# Reviewing a nanobody against a Paracholeplasma DUF952 protein

The starting design was a 113-residue nanobody (VHH), set against a DUF952 domain-containing protein from Paracholeplasma, possibly one domain of the full protein. All structures here were computed rather than measured, so every effect on binding is a prediction.

Target sequence: MIIVNMPMALIDEQPLGISLLENNPFIHASTPELFHRVLPKLIDKTDLAIILIDETKLDSVVKYEDKNNNQLFYPHIYGPINRAAIVSIHPFVVKDGQWIPPERIASDFEF

Starting nanobody: DVQLQASGGGSVQAGGSLRLSCVASQNLSSFFILGWYRQVPGSQRERVALIVRGKTYYAGSVEGRFTISRDNAKNSIYLQMNNLKPEDSAVYYCRATDYDIYWGQGTQVTVSS

Structure prediction before any mutation:
Amino acid sequence: MIIVNMPMALIDEQPLGISLLENNPFIHASTPELFHRVLPKLIDKTDLAIILIDETKLDSVVKYEDKNNNQLFYPHIYGPINRAAIVSIHPFVVKDGQWIPPERIASDFEF
Amino acid sequence: DVQLQASGGGSVQAGGSLRLSCVASQNLSSFFILGWYRQVPGSQRERVALIVRGKTYYAGSVEGRFTISRDNAKNSIYLQMNNLKPEDSAVYYCRATDYDIYWGQGTQVTVSS
């Protein structure tokens, strides 16, 4: 399972995430294990969605890349996200500076 | 580095057809995304058509009229444009993506009514 955050305004795109590929060769993604490292970049943003993806159903190429040379390999999606690969879409909710995971998926994440 | 050379633009009357070509300096199989974009002066460059691992995607304004394709033996990407309209007039740029984005120099398409 991999995770994409994007503006809520984009969740109805056909195909999903196509506008994110205008100025970047890939869509940034994370994993449940690495998501806590991405949170500081997301906390101050408004109107985000969190999208859970079964990468085995993606039509687009996924590459795990270590751009920072720190042995942390993040999934990069080189193309749009086909609807069949989407497990669920949720609002990304922050309260008192803390991410509030959706109740149905909270157990999938590590602190 | 990667070079993309676009050609095939020109002037045509509305309802006409044109075929754009883009030759890459390396094997097309090394790219994850191949595509065509267009730009009218004073506007942002807009997506026209993409190839992603054998799947094609089109802007709504061109779907059914334009066809993107590739010829791996010729390292070439094509855009067949049928039933052209004046609003299709723009500079057309081919694009290829691996870990970076590469652009062609563009080719002008002018459609007169």
């Amino acid at each position: 399972m991999i995770i994409v955050n994007m503006p809520m305004a984009l969740i109805d795109e056909q195909p999903l995430g196509i506008s994110l590929l205008e100025n970047n060769p890939f869509i940034h993604a994370s994993t449940p294990e690495l998501f806590h490292r991405v949170l500081p970049k997301l906390i101050d943003k408004t109107d985000l969605a969190i999208i859970l993806i079964d990468e085995t159903k993606l039509d687009s190429v996924v590459k795990y890349e270590d751009k920072n040379n720190n042995q942390l390999f993040y999934p990069h999606i080189y193309g749009p996200i086909n609807r069949a690969a989407i497990v669920s879409i949720h609002p990304f909710v922050v309260k008192d500076g803390q991410w509030i995971p959706p109740e149905r998926i909270a157990s999938d994440f590590e602190f | 580095d990667v070079q993309l050379q676009a050609s095939g633009g020109g002037s045509v009357q509305a309802g006409g057809s044109l075929r754009l070509s883009c030759v890459a300096s390396q094997n097309l199989s090394s790219f994850f995304i191949l595509g065509w974009y267009r730009q009218v002066p004073g506007s942002q460059r807009e997506r026209v058509a993409l190839i992603v691992r054998g799947k094609t995607y089109y802007a709504g304004s061109v779907e059914g009229r334009f066809t993107i394709s590739r010829d791996n033996a010729k390292n070439s990407i094509y855009l067949q444009m049928n039933n052209l309209k004046p609003e299709d007039s723009a500079v057309y740029y081919c694009r290829a993506t691996d870990y970076d984005i590469y652009w062609g120099q563009g080719t002008q398409v002018t459609v007169s009514s």

Residues are numbered sequentially along each chain, without an antibody numbering scheme.

The nanobody sat on a site made largely of loops. Its CDR1 lay against target Val61, Lys63, Tyr78 and Gly79, while CDR2 reached Pro15, Ile18, Asp59 through Val61, and Pro80. CDR3 covered target Leu21 through Pro25, along with Glu65 and Tyr78. From the framework, binder Arg47 rested on target Ile18 and formed a salt bridge with Glu22.

Each trial was compared with the parent sequence, meaning the best design up to that point.

## Trial 1: T97D

Binder Thr97, in CDR3, packed against target Pro25. Replacing it with aspartate gave a predicted loss, and the edit was dropped. The variant had no reliable pose, so its contacts could not be read. A carboxylate may be poorly accommodated beside a proline ring, which offers it no hydrogen bond.

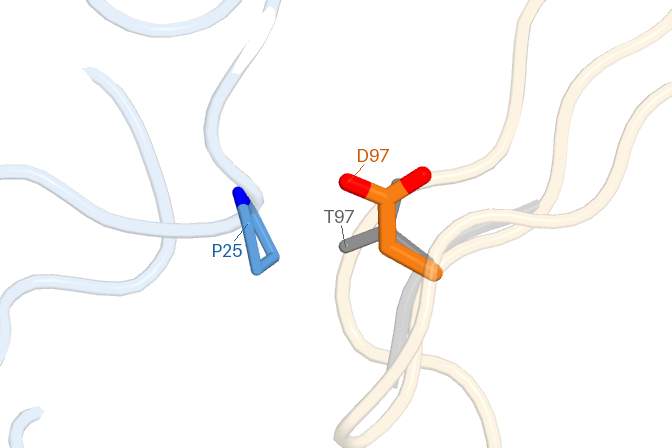
T97D beside target Pro25, overlaid on the parent's pose, with the old side chain gray, the new one orange and target residues blue. The close-ups each come from a single predicted structure, whose polar contacts are dashed; the text counts only contacts that most of the models share.

## Trial 2: Y57A

Alanine replaced CDR2 Tyr57, which lay against target Pro15 and Pro80. The result was a predicted loss, with no dependable placement of the nanobody. Aromatic rings stack well on prolines, and a methyl group probably could not span these two.

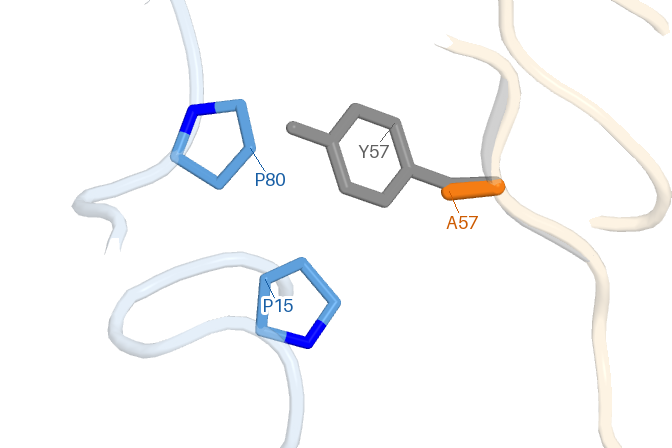
Y57A overlaid on the parent's pose, with target Pro15 and Pro80.

## Trial 3: Y57M/I101A

This trial put methionine in place of binder Tyr57, against target Pro15 and Pro80, and shortened CDR3 Ile101, which touched target Asn23, Asn24 and Pro25. The pair brought a predicted loss and left the binding mode uncertain. Methionine lacks a flat ring and alanine offers little packing surface, so either could have been responsible.

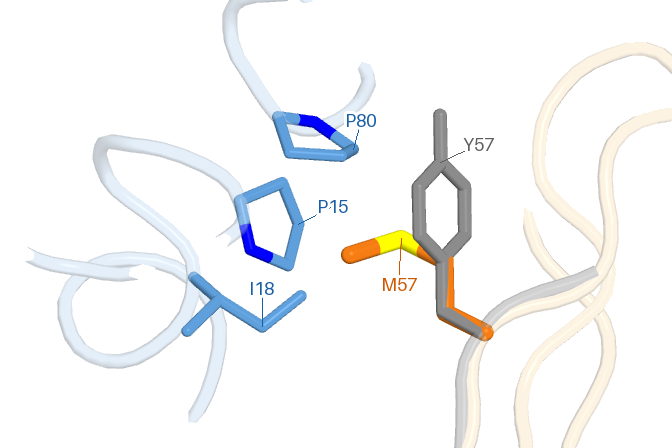
Y57M on the parent's pose, near target Pro15, Ile18 and Pro80.

## Trial 4: D98N/Y99P

In CDR3, Asp98 only grazed target Pro25 and Tyr78, while Tyr99 packed on Glu65 and Tyr78. Changing them to asparagine and proline led to a predicted loss. No trustworthy complex emerged, and this trial alone could not separate the removed charge from the removed ring.

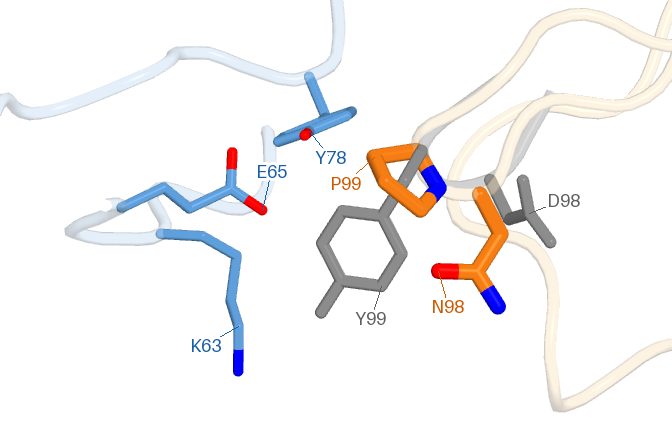
Y99P and D98N, with target Lys63, Glu65 and Tyr78.

## Trial 5: Y99P

Here proline alone replaced binder Tyr99, the neighbor of target Glu65 and Tyr78. A predicted loss followed, again without a settled pose, so this edit was sufficient to account for the previous result. Proline removes the aromatic surface and restricts the backbone, which may have distorted CDR3.

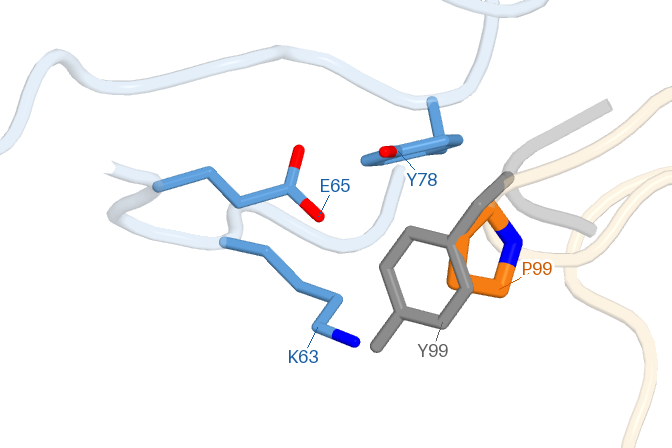
Y99P near target Lys63, Glu65 and Tyr78.

## Trial 6: R53W

CDR2 Arg53 hydrogen-bonded to the backbone of target Asp59 and lay against Val61. Tryptophan here registered as a predicted loss, and the nanobody could not be placed with confidence. A rigid indole probably could not reproduce arginine's flexible reach to that backbone, and it gave up a positive charge near an acidic residue.

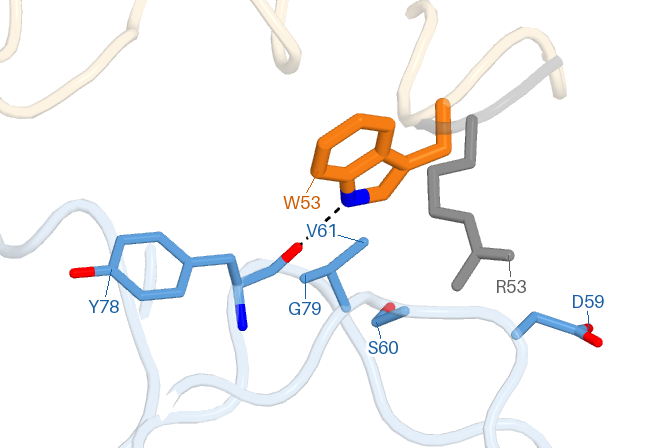
R53W with target Asp59, Ser60, Val61, Tyr78 and Gly79.

## Trial 7: I101F

Binder Ile101, resting on target Asn23, Asn24 and Pro25, became phenylalanine. This was a predicted loss, and the modeled pose was unreliable. Both side chains are hydrophobic, so shape may have mattered more than greasiness against this loop.

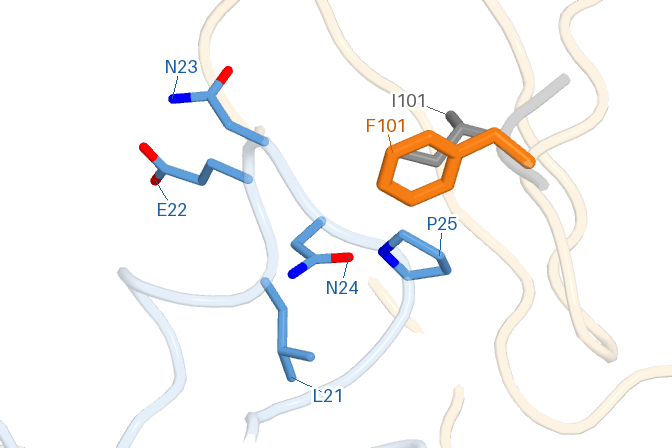
I101F beside the target stretch from Leu21 to Pro25.

## Trial 8: F32N/T97S

CDR1 Phe32, which packed on target Val61, Lys63 and Tyr78, became asparagine, and binder Thr97, against target Pro25, became serine. Together they produced a large predicted gain, and the variant became the parent sequence.

Asn32 hydrogen-bonded to target Lys63 and kept contact with Tyr78, while Ser97 only brushed Pro25. Elsewhere, binder Ile33 picked up target Leu21, and binder Arg95 lost its hydrogen bond to the Glu22 backbone. A polar partner may have suited the lysine better than a phenyl ring, but neither edit was tested alone, so the credit belonged to the pair.

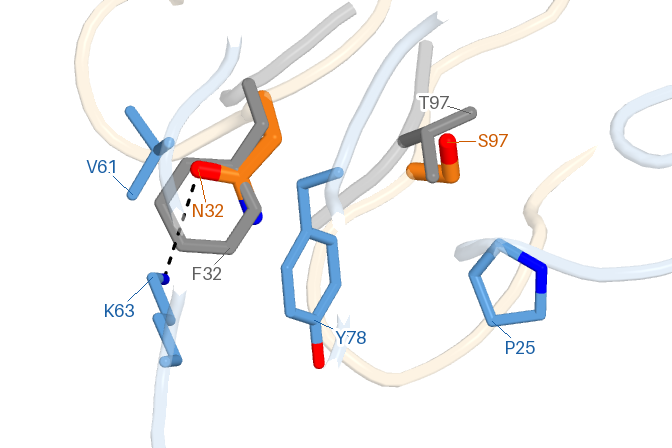
F32N and T97S, with target Pro25, Val61, Lys63 and Tyr78.

## Trial 9: Y57H/R95F

In the new parent, binder Tyr57 touched target Pro15, Ile18 and Pro80, and CDR3 Arg95 hydrogen-bonded to the backbone of Leu21 and Asn24. Substituting histidine and phenylalanine caused a large predicted loss, with no credible pose. Histidine offers a smaller, more polar ring, and phenylalanine's side chain cannot donate hydrogen bonds. Either or both may have contributed.

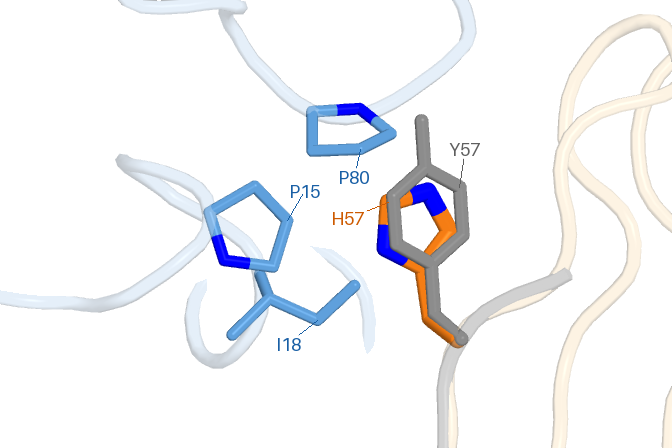
Y57H superimposed on the parent's pose, with target Pro15, Ile18 and Pro80.

## Trial 10: Y99L/D100N

Binder Tyr99, now against target Phe26, Glu65 and Lys67, became leucine, and Asp100, at the fringe of target Pro25, became asparagine. The combination came out as a predicted loss.

Both new residues kept their predecessors' contacts. Binder Val52 gained target Gly79, and binder Asp98 gained a backbone hydrogen bond with Tyr78. However, binder Leu50 left target Ile18, and Ile101 left Asn23. This suggested a small readjustment that cost packing elsewhere, though it could not be assigned to one edit.

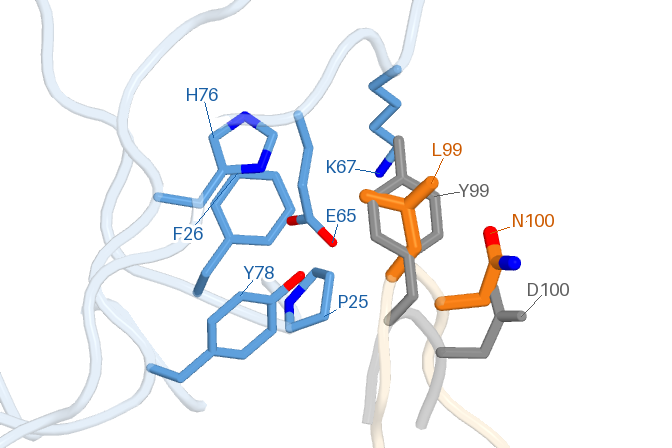
Y99L and D100N among target Pro25, Phe26, Glu65, Lys67, His76 and Tyr78.

## Trial 11: L50W

CDR2 Leu50 packed on Ile18 in a target helix. Enlarging it to tryptophan resulted in a large predicted loss. Trp50 still touched Ile18, binder Arg95 regained its bond to the Glu22 backbone, and binder Tyr99 reached target Lys63. These contacts did not explain the outcome, although the indole may have been too bulky for a good fit.

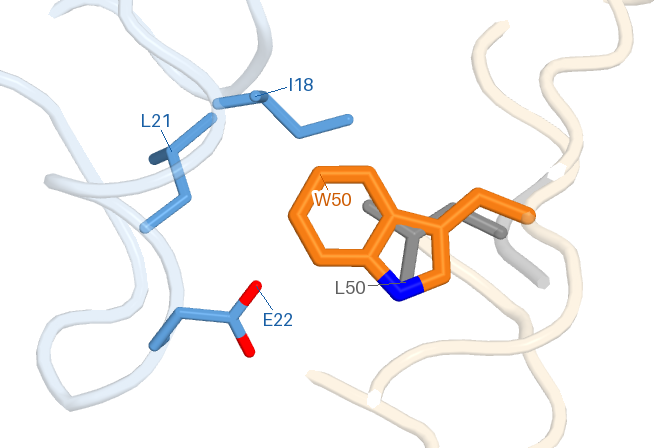
L50W next to target Ile18, Leu21 and Glu22.

## Trial 12: D98N

Binder Asp98, in marginal contact with target Pro25 and Tyr78, was changed to asparagine on its own. The edit delivered a predicted gain and joined the parent sequence.

Asn98 touched the same residues just as lightly, so the contacts offered no explanation. Removing a negative charge may have helped near a site with several acidic residues. In trial 4, on an earlier parent, any such benefit could have been masked by Y99P.

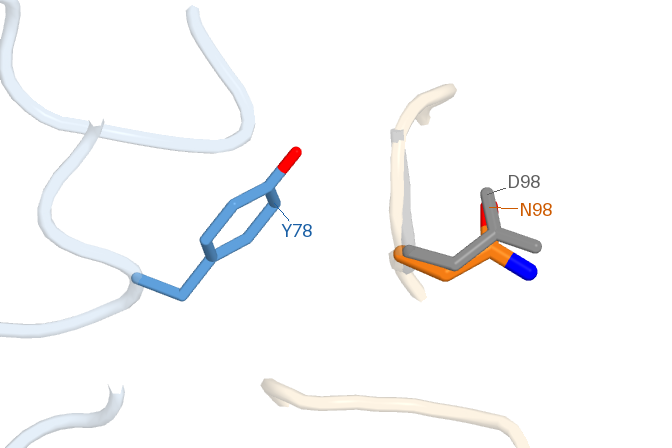
D98N beside target Tyr78.

## Trial 13: V52L

CDR2 Val52, which sat against target Pro80, was lengthened to leucine. Despite the conservative chemistry, a large predicted loss ensued, and no pose was well supported. The space beside Pro80 may suit valine's compact, branched shape and leave little room for a longer chain.

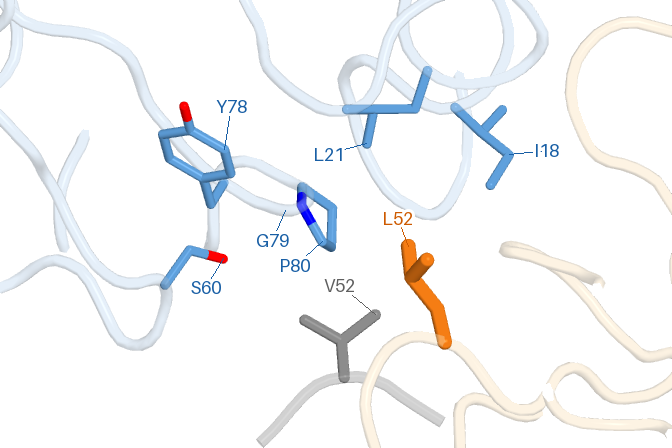
V52L with target Ile18, Leu21, Ser60, Tyr78, Gly79 and Pro80.

## Trial 14: R95I

Isoleucine replaced binder Arg95, the hydrogen-bond donor to the backbone of target Leu21 and Asn24. The trial showed a large predicted loss and yielded no reliable complex. Backbone carbonyls near the end of a helix are good partners for a guanidinium group, and a hydrocarbon side chain would probably leave them unsatisfied. The same reasoning fitted the phenylalanine in trial 9.

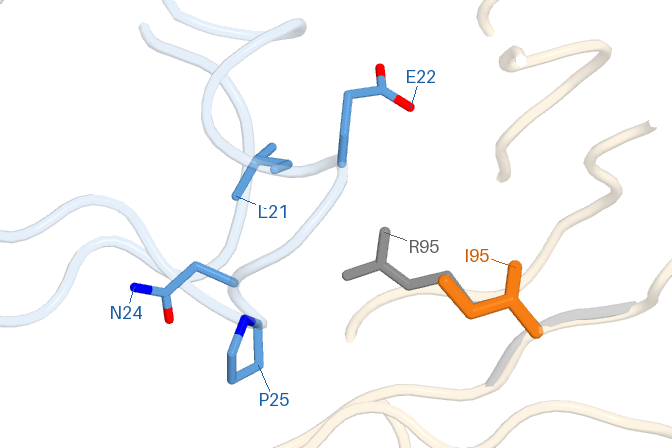
R95I laid onto the parent's pose, with target Leu21, Glu22, Asn24 and Pro25.

## Trial 15: D100I/I101V

Binder Asp100, which skimmed target Pro25, became isoleucine, while Ile101, on target Asn23, Asn24 and Pro25, became valine. The outcome was a large predicted loss, with the nanobody's position left in doubt. Valine may have thinned the packing, or a hydrophobic residue may have been unsuitable at position 100. The two effects could not be separated.

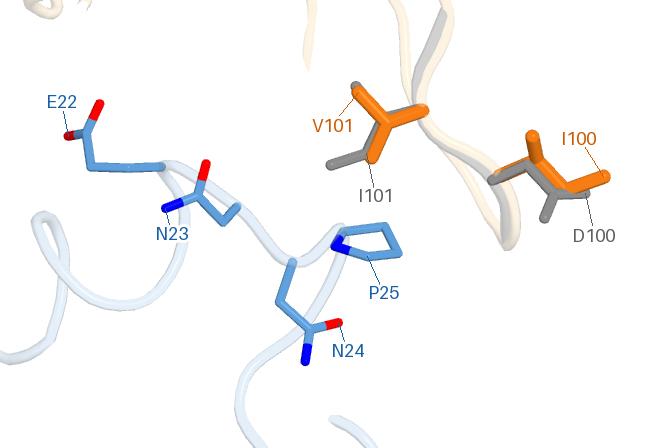
I101V and D100I on the parent's pose, beside target Glu22 through Pro25.

## Trial 16: V52P/N98R

Proline replaced binder Val52, against target Pro80, and arginine replaced Asn98, which lightly touched target Pro25 and Tyr78. These edits amounted to a predicted loss.

The pose shifted, leaving Pro52 without a consistent target contact and Arg98 only glancing off Pro25, Val61 and Tyr78. Binder Asn32 gained a hydrogen bond to the Tyr78 backbone, Tyr37 met target Glu22, and Arg53 packed on Asp59. Meanwhile, binder Arg53 left Val61, Lys55 lost its salt bridge to Asp59, and Tyr57 left Pro80. The loosened CDR2 was a plausible cause, though either edit could have driven the shift.

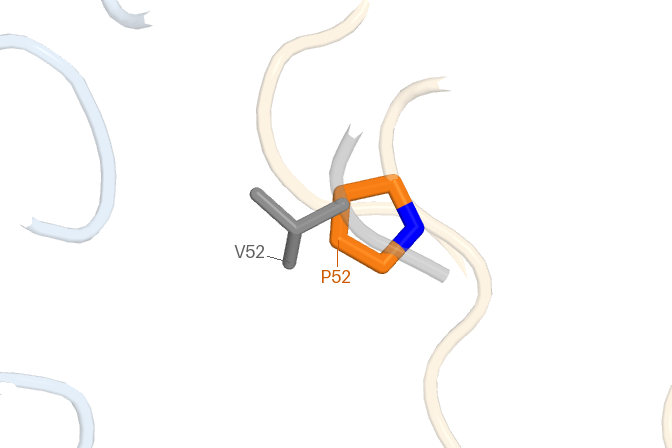
V52P with the parent laid onto the new pose, and no target residue close enough to be drawn.

## Trial 17: Y57S

Binder Tyr57, packed on target Pro15 and Pro80, was reduced to serine. A large predicted loss resulted, and the pose could not be trusted. Serine kept a hydroxyl but lacked the ring and its reach, which, as with alanine, pointed to tyrosine's broad packing surface as the useful feature.

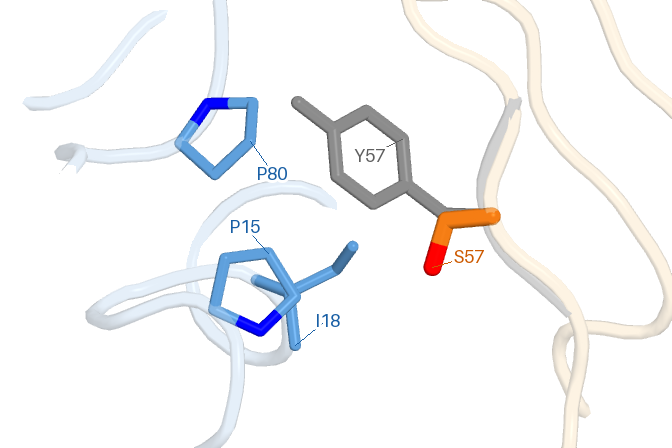
Y57S overlaid on the parent's pose, near target Pro15, Ile18 and Pro80.

## Trial 18: N32E

In the current parent, binder Asn32 packed on target Tyr78, and its earlier hydrogen bond to Lys63 was no longer evident. Glutamate gave a predicted gain and was kept. Glu32 packed on target Val61, Lys63 and Tyr78 and formed a salt bridge with Lys63. Its longer chain apparently recovered the contacts phenylalanine had made while adding a charge complementary to the lysine.

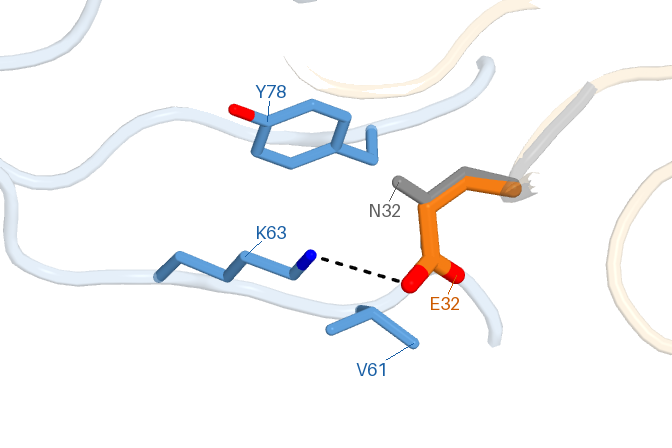
N32E with target Val61, Lys63 and Tyr78.

## The final design

The best design came from trial 18 and carried F32E/T97S/D98N relative to the start. It represented a large predicted gain overall, and its interface was modeled with confidence.

Final nanobody: DVQLQASGGGSVQAGGSLRLSCVASQNLSSFEILGWYRQVPGSQRERVALIVRGKTYYAGSVEGRFTISRDNAKNSIYLQMNNLKPEDSAVYYCRASNYDIYWGQGTQVTVSS

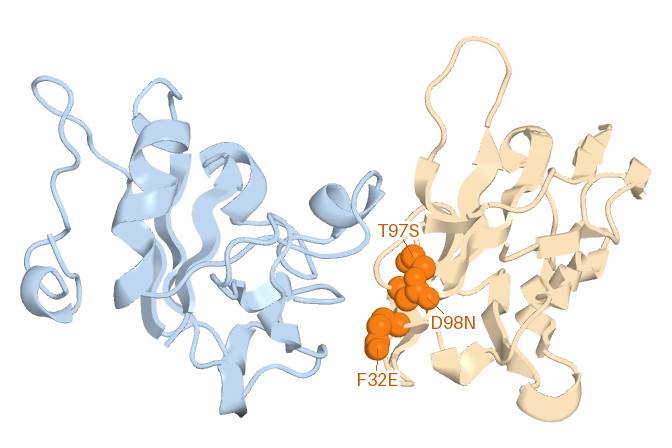
The whole final complex, with the target pale blue, the binder pale orange and the side chains that differ from the start as orange spheres.

## What this target wants from a binder

The predictions favored a polar residue at binder position 32, with glutamate the best of those tried, pairing with target Lys63 while lying along Val61 and Tyr78. They also favored arginines at binder positions 53 and 95, which bonded to the target backbone at Asp59 and at Leu21 and Asn24, respectively. The salt bridges from binder Arg47 to target Glu22 and from Lys55 to Asp59 were present in the final model, but neither residue was edited.

For packing, the models preferred binder Tyr57 across target Pro15, Ile18 and Pro80, Leu50 on Ile18, Val52 on Pro80, and Ile101 along Asn23 through Pro25. Binder Tyr99 sat on target Phe26 and Glu65, and the untested Ile33 on Leu21 and Tyr78. At the edge of the interface, neutral asparagine was favored over aspartate at binder position 98, while Ser97 was supported only as part of a pair.

The predictions argued against extra bulk at binder positions 50, 52 and 101, small side chains at 57, hydrophobic replacements for Arg53 or Arg95, aspartate at 97 and proline at 99.